The target is an HTH cro/C1-type domain-containing protein, possibly just one domain of it, and the binder is a nanobody. All structures and outcomes here come from a structural model, so they are plausible predictions that no experiment has checked.

Target sequence: MNDLAQKIGHAIRTCRVDQKITQEKLALLCNIDRSYLGRIERGEVNITVLKLYEIAHMLEVEPQTLLPKA

Starting nanobody: QVQLQESGGGLVQAGGSLRLSCAASGRDANIIIYGWFRQAPGKEREFVTAISGRRGYRNYADSVKGRFTISRDNAKNTAYLQMNSLKPEDTAVYYCAGLDVGKSSGSHGTLYWGQGTQVTVSS

Modelled complex:
């Protein structure tokens, strides 16, 4: 569980940084708390699938690319 | 430099509709996300909606879901906000925001803001 959350959070962070978006700007445009996005990226949150899809779509990636191999 | 210009604000009766526009200009602009925010007197600026670039994914604040629709026309570098079923509590200055990642944006994108357009909904 913690390892999975860390892998998903890392994938989100990598995608965001690759697109030149700071945490503050992504959080603002996704209408989520910046500190909550920070916790997601550090793997400190058990993110829901719906929230993962929202973030992936705003980052313009397929949601499945943010999931590690099972 | 990217510039954003809002238009379409005004006075409307409750239950009415307005359509806001946000035109982006500037050499090498590449707006990947447009957003609309609003600020009522004495309150902090709040999120209304955003739309991503290529896929057109839309996100809405709960207070406007079903009543407001964001769209964009990439050929015109313009975002739109269709506001239906307006309520007095929608009264605010509406600001367009655009996240630019064009070639001149450096190591991270730049968030540009428009000047704001007033929307007033009378009861």

Numbering runs sequentially along each chain, without an antibody numbering scheme. The nanobody's CDR2 loop meets the target's Glu54–Glu62 stretch, where Ser52 hydrogen-bonds to target Glu60, and Arg54 and Arg55 form salt bridges with target Glu60 and Glu62. Ile33 in CDR1, Leu99 in CDR3 and the framework's Phe37 and Trp113 together cover a hydrophobic patch of target Ile21, Leu28, Leu29 and Met58. The CDR3 backbone also hydrogen-bonds to target Lys20 and Lys25.

Each step changes the nanobody and is compared with the reference, the best design up to that point.

Problem: What happens with Ser52→Asn in CDR2, plus His108→Gln and Leu111→Gln in CDR3?

Solution: Predicted affinity is far lower, and the model cannot place the variant with confidence. In the reference, Ser52 bonds to target Glu60, Leu111 rests against target Lys25, and His108 only grazes the target. Polar glutamine may be a poor cover for the lysine's hydrocarbon stem, but without a reliable pose the cause stays open.

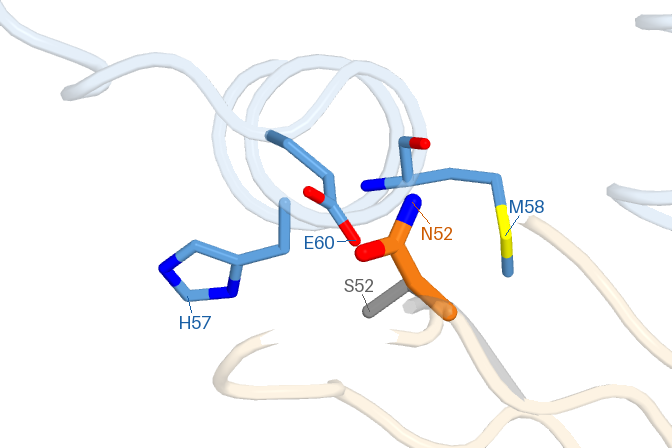
Ser52→Asn, laid onto the reference pose near target His57, Met58 and Glu60, with the old side chain gray, the new one orange and the target blue. Throughout, dashed lines are the polar contacts of just the one model drawn; some don't hold up in repeat predictions, and the text doesn't count them.

Problem: How does the design respond to Gly53→Thr in CDR2, with Ser105→Pro and His108→Glu in CDR3?

Solution: The predicted effect is positive, and this becomes the reference. Thr53 keeps the backbone hydrogen bond to target Glu60, position 105 still has no lasting contact, and Glu108 skims target Lys20 and Thr22 as histidine did. Some CDR2 packing on target Glu54 and Met58 disappears. The contacts do not explain the gain, though stiffer loops or an acid near the target's lysines could help.

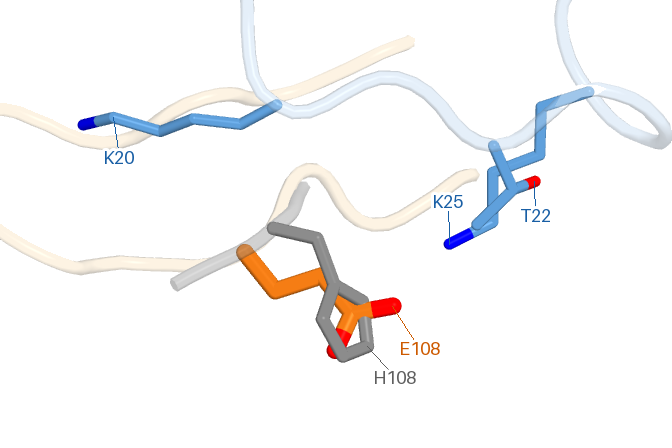
His108→Glu beside target Lys20, Thr22 and Lys25.

Problem: What follows from Thr53→Val in CDR2 and Leu111→Ile in CDR3?

Solution: Predicted affinity is lower. Val53 preserves the backbone bond to target Glu60. Ile111 stays on target Lys25 and also reaches Leu29, which the framework's Phe47 now leaves. Isoleucine's different branching may unsettle this packing, or threonine's hydroxyl may be missed.

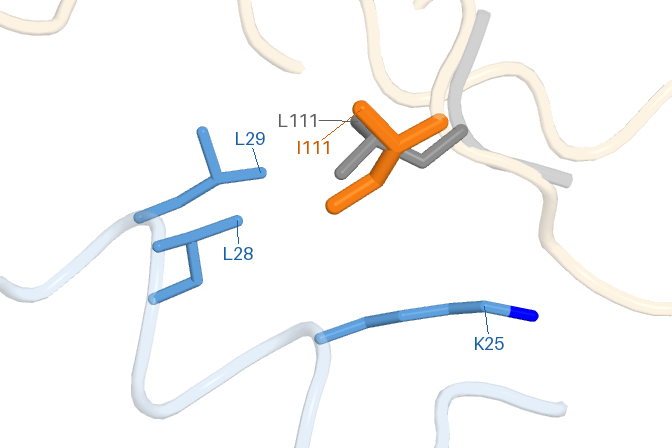
Leu111→Ile with target Lys25, Leu28 and Leu29.

Problem: Ile33→Leu in CDR1 joins Arg54→Lys and Arg55→Phe in CDR2. What is the result?

Solution: The predicted effect is strongly negative. Leu33 still covers target Leu29 and Met58, and positions 54 and 55 keep their backbone bonds to target Glu60. Phe55 lies against target Glu60 and Val61 but cannot form arginine's salt bridge with Glu62. Losing a positive charge beside this acidic loop is a plausible cost.

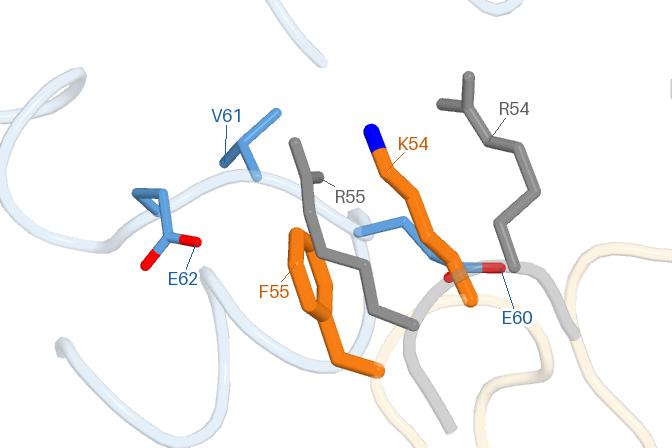
Arg55→Phe and Arg54→Lys near target Glu60, Val61 and Glu62.

Problem: What do Arg54→Lys and Asn59→Phe, both in CDR2, do?

Solution: They leave predicted affinity much lower. Lys54 retains the backbone bond to target Glu60 and packs against it. Phe59 presses on target Glu54 and Met58, which asparagine only brushed. Added contact does not account for a loss, although a nonpolar ring might deprive the target's glutamate of water.

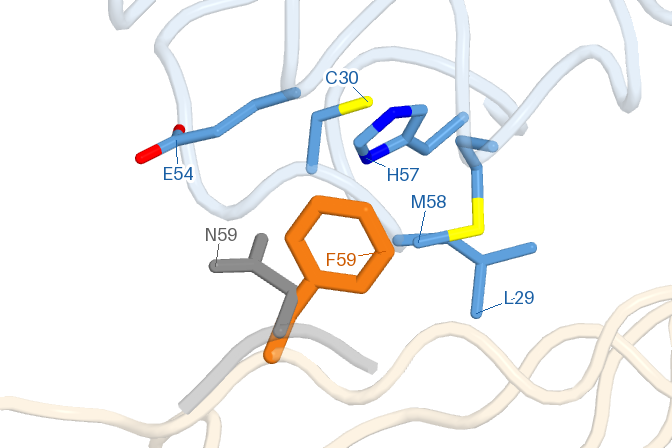
Asn59→Phe among target Leu29, Cys30, Glu54, His57 and Met58.

Problem: How do Ser52→Tyr and Arg55→His in CDR2 fare alongside Ser107→Gln in CDR3?

Solution: The predicted effect is heavily negative, with no trustworthy pose. The original residues bond to target Glu60, Glu62 and, through the backbone of Ser107, Lys20. Tyrosine may crowd the serine's site, while histidine, shorter than arginine and mostly neutral, is probably a weaker partner for glutamate.

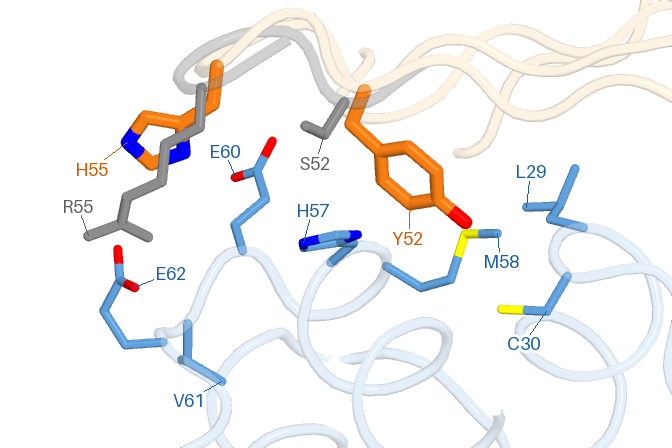
Ser52→Tyr and Arg55→His near target His57, Met58, Glu60 and Glu62.

Problem: What comes of Ile33→Met in CDR1 with Gly109→Trp in CDR3?

Solution: Predicted affinity is far lower, and the binding position becomes uncertain. In the reference, Ile33 sits on target Leu29 and Met58, and the Gly109 backbone bonds to target Lys20 and Lys25. So close an approach may leave no room for tryptophan, though the more flexible methionine could also contribute.

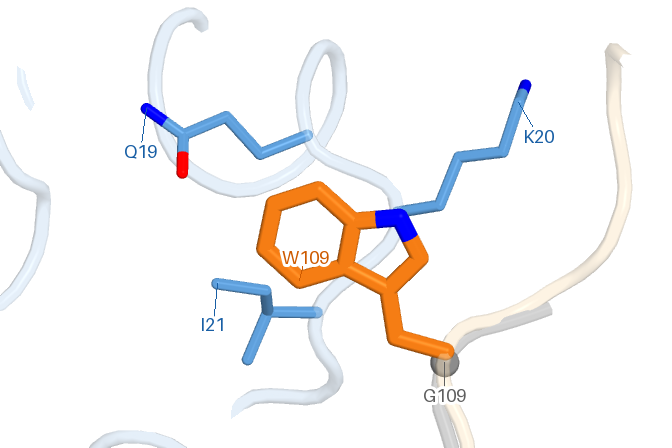
Gly109→Trp beside target Gln19, Lys20 and Ile21.

Problem: Suppose Ser52→Tyr and Arg54→Lys in CDR2 accompany Ser107→Leu in CDR3. What is predicted?

Solution: A large negative effect is predicted. Tyr52 packs against target Met58 and Glu60 but lacks serine's hydrogen bond. Positions 53 and 54 lose their backbone bonds to target Glu60, Leu107 loses the one to target Lys20, and Ile33 leaves target Met58. New contacts elsewhere apparently cannot make up for this loosening of the loops.

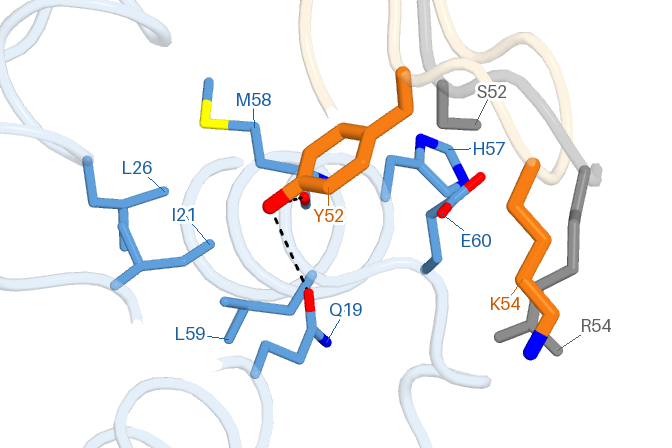
Ser52→Tyr and Arg54→Lys with target residues including His57, Met58, Leu59 and Glu60.

Problem: What is the effect of Ile32→Lys in CDR1, with Ser52→Asp and Thr53→Arg in CDR2?

Solution: The predicted effect is negative. Lys32 hydrogen-bonds to target Gln19, which isoleucine hardly reached, and both Lys32 and Arg53 form salt bridges with target Glu60. However, Asp52 loses contact with that glutamate, perhaps through repulsion. The backbone bonds from positions 53–55 vanish, as does the bridge from Arg55 to target Glu62. The new charge pairs seem a poor trade for that network.

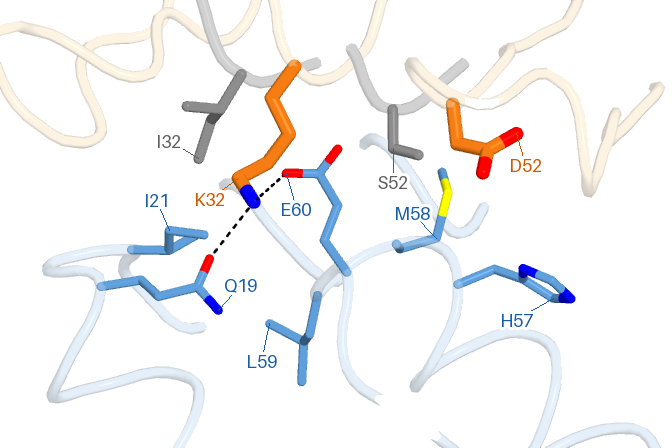
Ile32→Lys and Ser52→Asp near target Gln19, Ile21, His57, Met58 and Glu60.

Problem: Where do Gly56→Asn in CDR2 and Val101→Thr in CDR3 take the design?

Solution: Predicted affinity ends up much lower. Both positions are peripheral: Asn56 loses glycine's faint contact with target Glu60, and Thr101, like valine, grazes target Gln19. Yet Ser52 lets go of target Glu60, and Phe47 of target Leu29. Glycine may permit a CDR2 turn that asparagine distorts.

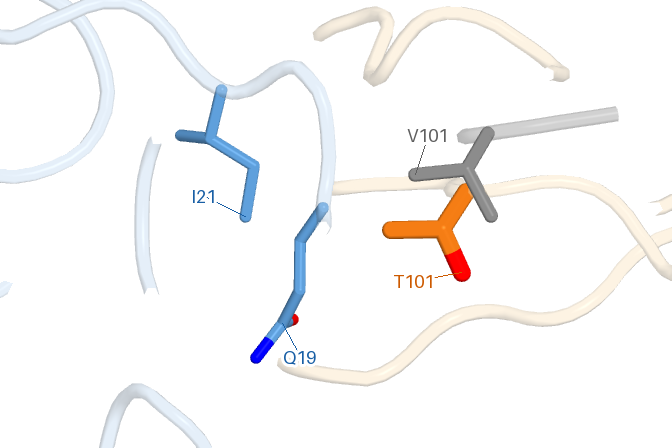
Val101→Thr near target Gln19 and Ile21.

Problem: What happens with the larger side chains of Ala50→Leu and Ser52→Arg in CDR2 and Gly109→Lys in CDR3?

Solution: The predicted effect is strongly negative. Leu50 now packs on target Leu29 and Met58, Arg52 trades serine's hydrogen bond for a salt bridge with target Glu60, and Lys109 adds contacts with target Gln19 and Ile21. Meanwhile Ile33 loses target Met58, Phe47 loses target Leu29, and Thr53 loses its backbone bond. The added bulk appears to displace existing contacts.

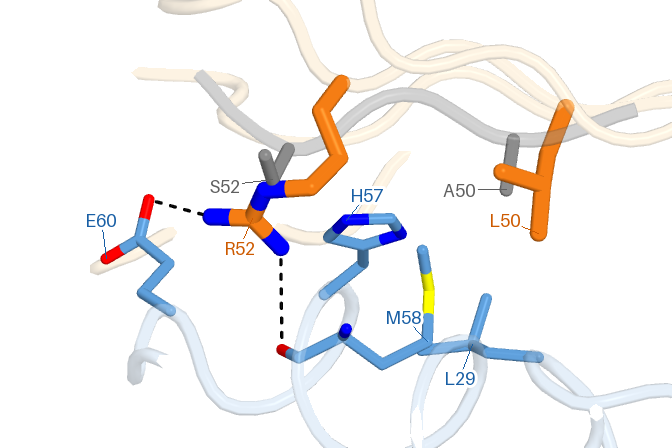
Ser52→Arg and Ala50→Leu against target Leu29, His57, Met58 and Glu60.

Problem: How does Arg55→Thr in CDR2 perform with Val101→Thr and Ser107→Lys in CDR3?

Solution: Predicted affinity is lower. Thr55 only brushes target His57, giving up the salt bridge with target Glu62 and the backbone bond to Glu60, which Thr53 also loses. Lys107 no longer bonds to target Lys20, and position 101 stays marginal. Weaker anchoring of both loops is the likely explanation.

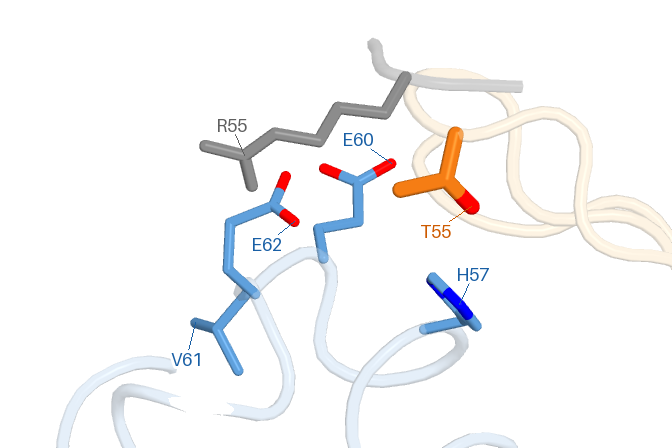
Arg55→Thr near target His57, Glu60, Val61 and Glu62.

Problem: What do Val101→Arg and Gly109→Ala, both in CDR3, bring?

Solution: Predicted affinity is higher, and both changes enter the reference. Ala109 keeps the backbone bonds to target Lys20 and Lys25, while Arg101 lacks even valine's faint contact. No new interaction explains the gain. Alanine may steady the loop while remaining small enough to fit, but its share cannot be separated from arginine's.

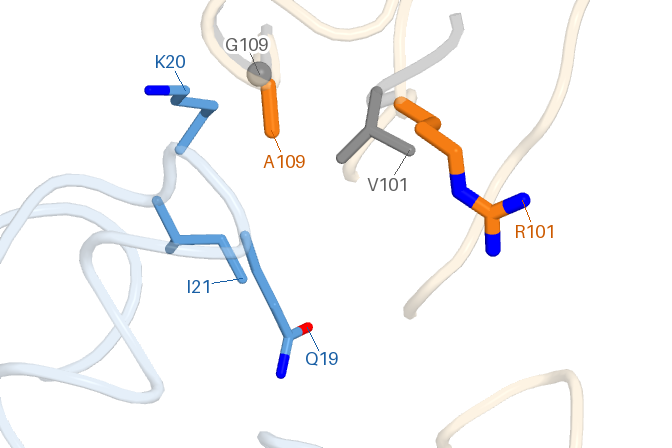
Gly109→Ala and Val101→Arg near target Gln19, Lys20 and Ile21.

Problem: What results from Ala50→Gly and Asn59→Gln in CDR2, plus Leu111→Trp in CDR3?

Solution: The predicted effect is severely negative, and no dependable pose emerges. In the reference, Ala50 lightly meets target Leu29 and Met58, Asn59 lies on target Glu54, and Leu111 on target Lys25. Tryptophan may be the wrong shape for leucine's place, and glycine may loosen its strand, but neither is tested alone.

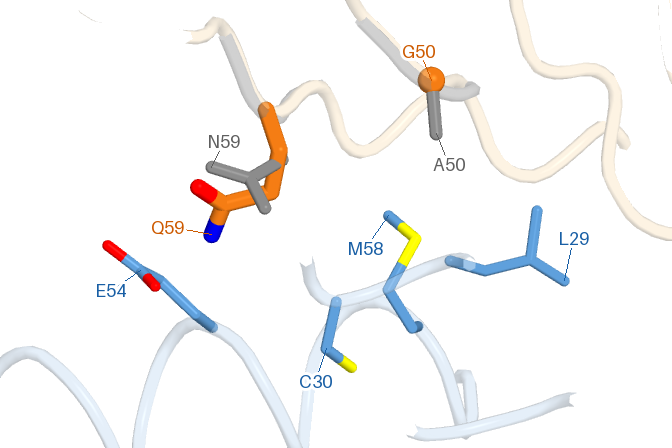
Asn59→Gln and Ala50→Gly, laid onto the reference pose near target Leu29, Cys30, Glu54 and Met58.

Problem: How does CDR2 respond to Arg54→Glu, Arg55→Tyr and Tyr57→Ala?

Solution: Predicted affinity is far lower. Tyr55 spreads over target His57 and Glu60–Glu62, hydrogen-bonding to Glu62, and Ala57 still touches target His57. But the salt bridge is gone, and positions 52, 54 and 55 lose their hydrogen bonds to target Glu60. Removing both arginines and adding an acid probably sets the loop against the target's negative charge.

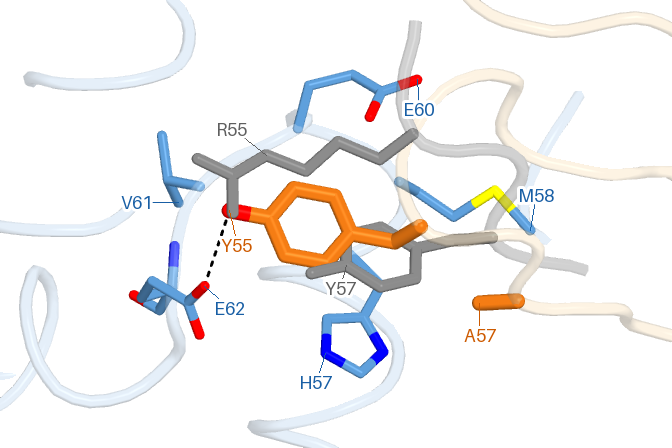
Arg55→Tyr and Tyr57→Ala beside target His57, Met58, Glu60, Val61 and Glu62.

Problem: What is the outcome of Ile33→Phe in CDR1 and Thr110→Asp in CDR3?

Solution: The predicted effect is negative and large. Phe33 covers target Leu29 and Met58 as isoleucine did, and Asp110, like threonine, only skims target Lys25, forming no salt bridge. Thr53 loses its backbone bond to target Glu60. The ring may nudge CDR2 aside, though the contacts explain little of so large a loss.

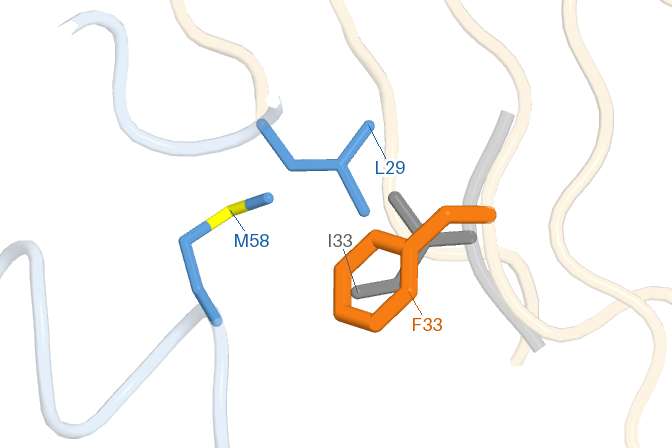
Ile33→Phe against target Leu29 and Met58.

Problem: What follows when Arg58→Thr in CDR2 is combined with Gly102→Ala and Glu108→Tyr in CDR3?

Solution: The predicted effect is positive, making this the reference. Ala102 packs against target Lys20, where glycine had no stable contact. Tyr108 gives up the salt bridge that Glu108 forms with target Lys25 in the preceding reference, keeps target Thr22 and adds Lys20. Thr58 grazes target Met58, which arginine did not. Covering the stem of target Lys20 may outweigh an exposed charge pair, though no single change can claim the gain.

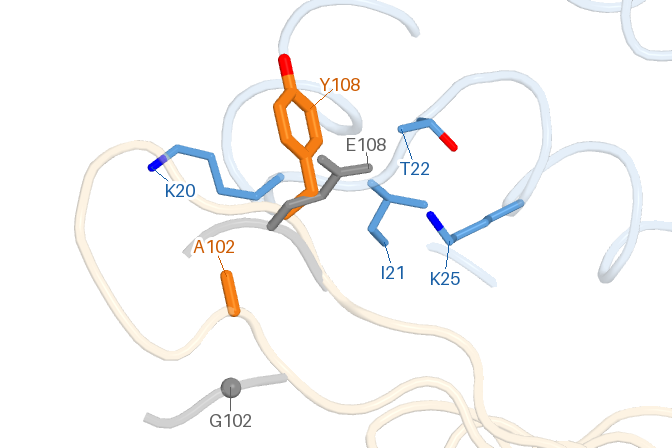
Glu108→Tyr and Gly102→Ala near target Lys20, Ile21, Thr22 and Lys25.

Problem: What do Thr53→Gly in CDR2 and Leu99→Pro in CDR3 produce?

Solution: Predicted affinity is much lower. Gly53 keeps the backbone bond to target Glu60. Leu99 spans target Ile21, Lys25 and Leu29, whereas Pro99 reaches only Leu29, although Tyr108 picks up Ile21. Proline probably underfills this hydrophobic site and may bend the base of CDR3, while glycine could loosen CDR2.

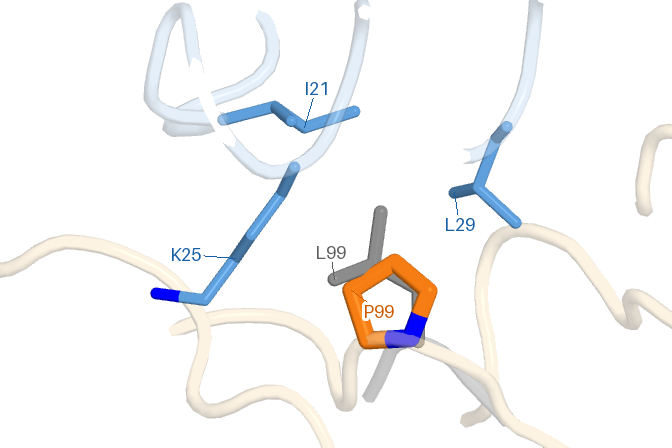
Leu99→Pro with target Ile21, Lys25 and Leu29.

The best design overall comes from step 17. It has a confidently modelled interface and far higher predicted affinity than the start, and it carries Gly53→Thr, Arg58→Thr, Val101→Arg, Gly102→Ala, Ser105→Pro, His108→Tyr and Gly109→Ala.

Final nanobody: QVQLQESGGGLVQAGGSLRLSCAASGRDANIIIYGWFRQAPGKEREFVTAISTRRGYTNYADSVKGRFTISRDNAKNTAYLQMNSLKPEDTAVYYCAGLDRAKSPGSYATLYWGQGTQVTVSS

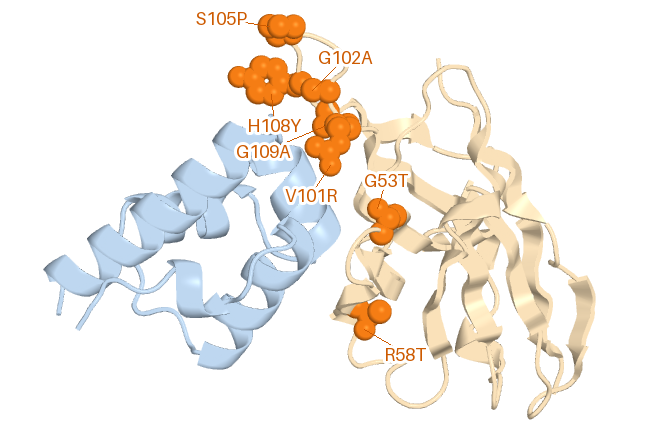
The final complex, with the target pale blue, the nanobody pale orange and the side chains that differ from the start as orange spheres.

Because changes always come in groups, the lessons for individual positions are inferences. At the target's acidic Glu60–Glu62 loop, the predictions favor a small hydroxyl at nanobody position 52, backbone hydrogen bonds from Thr53, Arg54 and Arg55, and a long positive side chain at 55 to pair with target Glu62. Tyr57 supports this region by resting on target His57 and bonding to Glu62.

Over target Ile21, Leu28, Leu29, Met58 and the stem of Lys25, they favor the existing hydrophobic shapes: Ile33, Leu99 and Leu111, backed by the framework's Phe37, Phe47 and Trp113. Around target Lys20 and Thr22, they favor a small residue at 109 that lets the backbone approach, with Ala102 and an aromatic Tyr108 supplying packing.

The predictions argue against bulk at nanobody positions 50, 52, 59 and 109, acids at 52 or 54, proline at 99, and replacing Ile33, Arg54, Arg55, Gly56 or Leu111. They also give little reward for new contacts that cost the hydrogen bonds around target Glu60.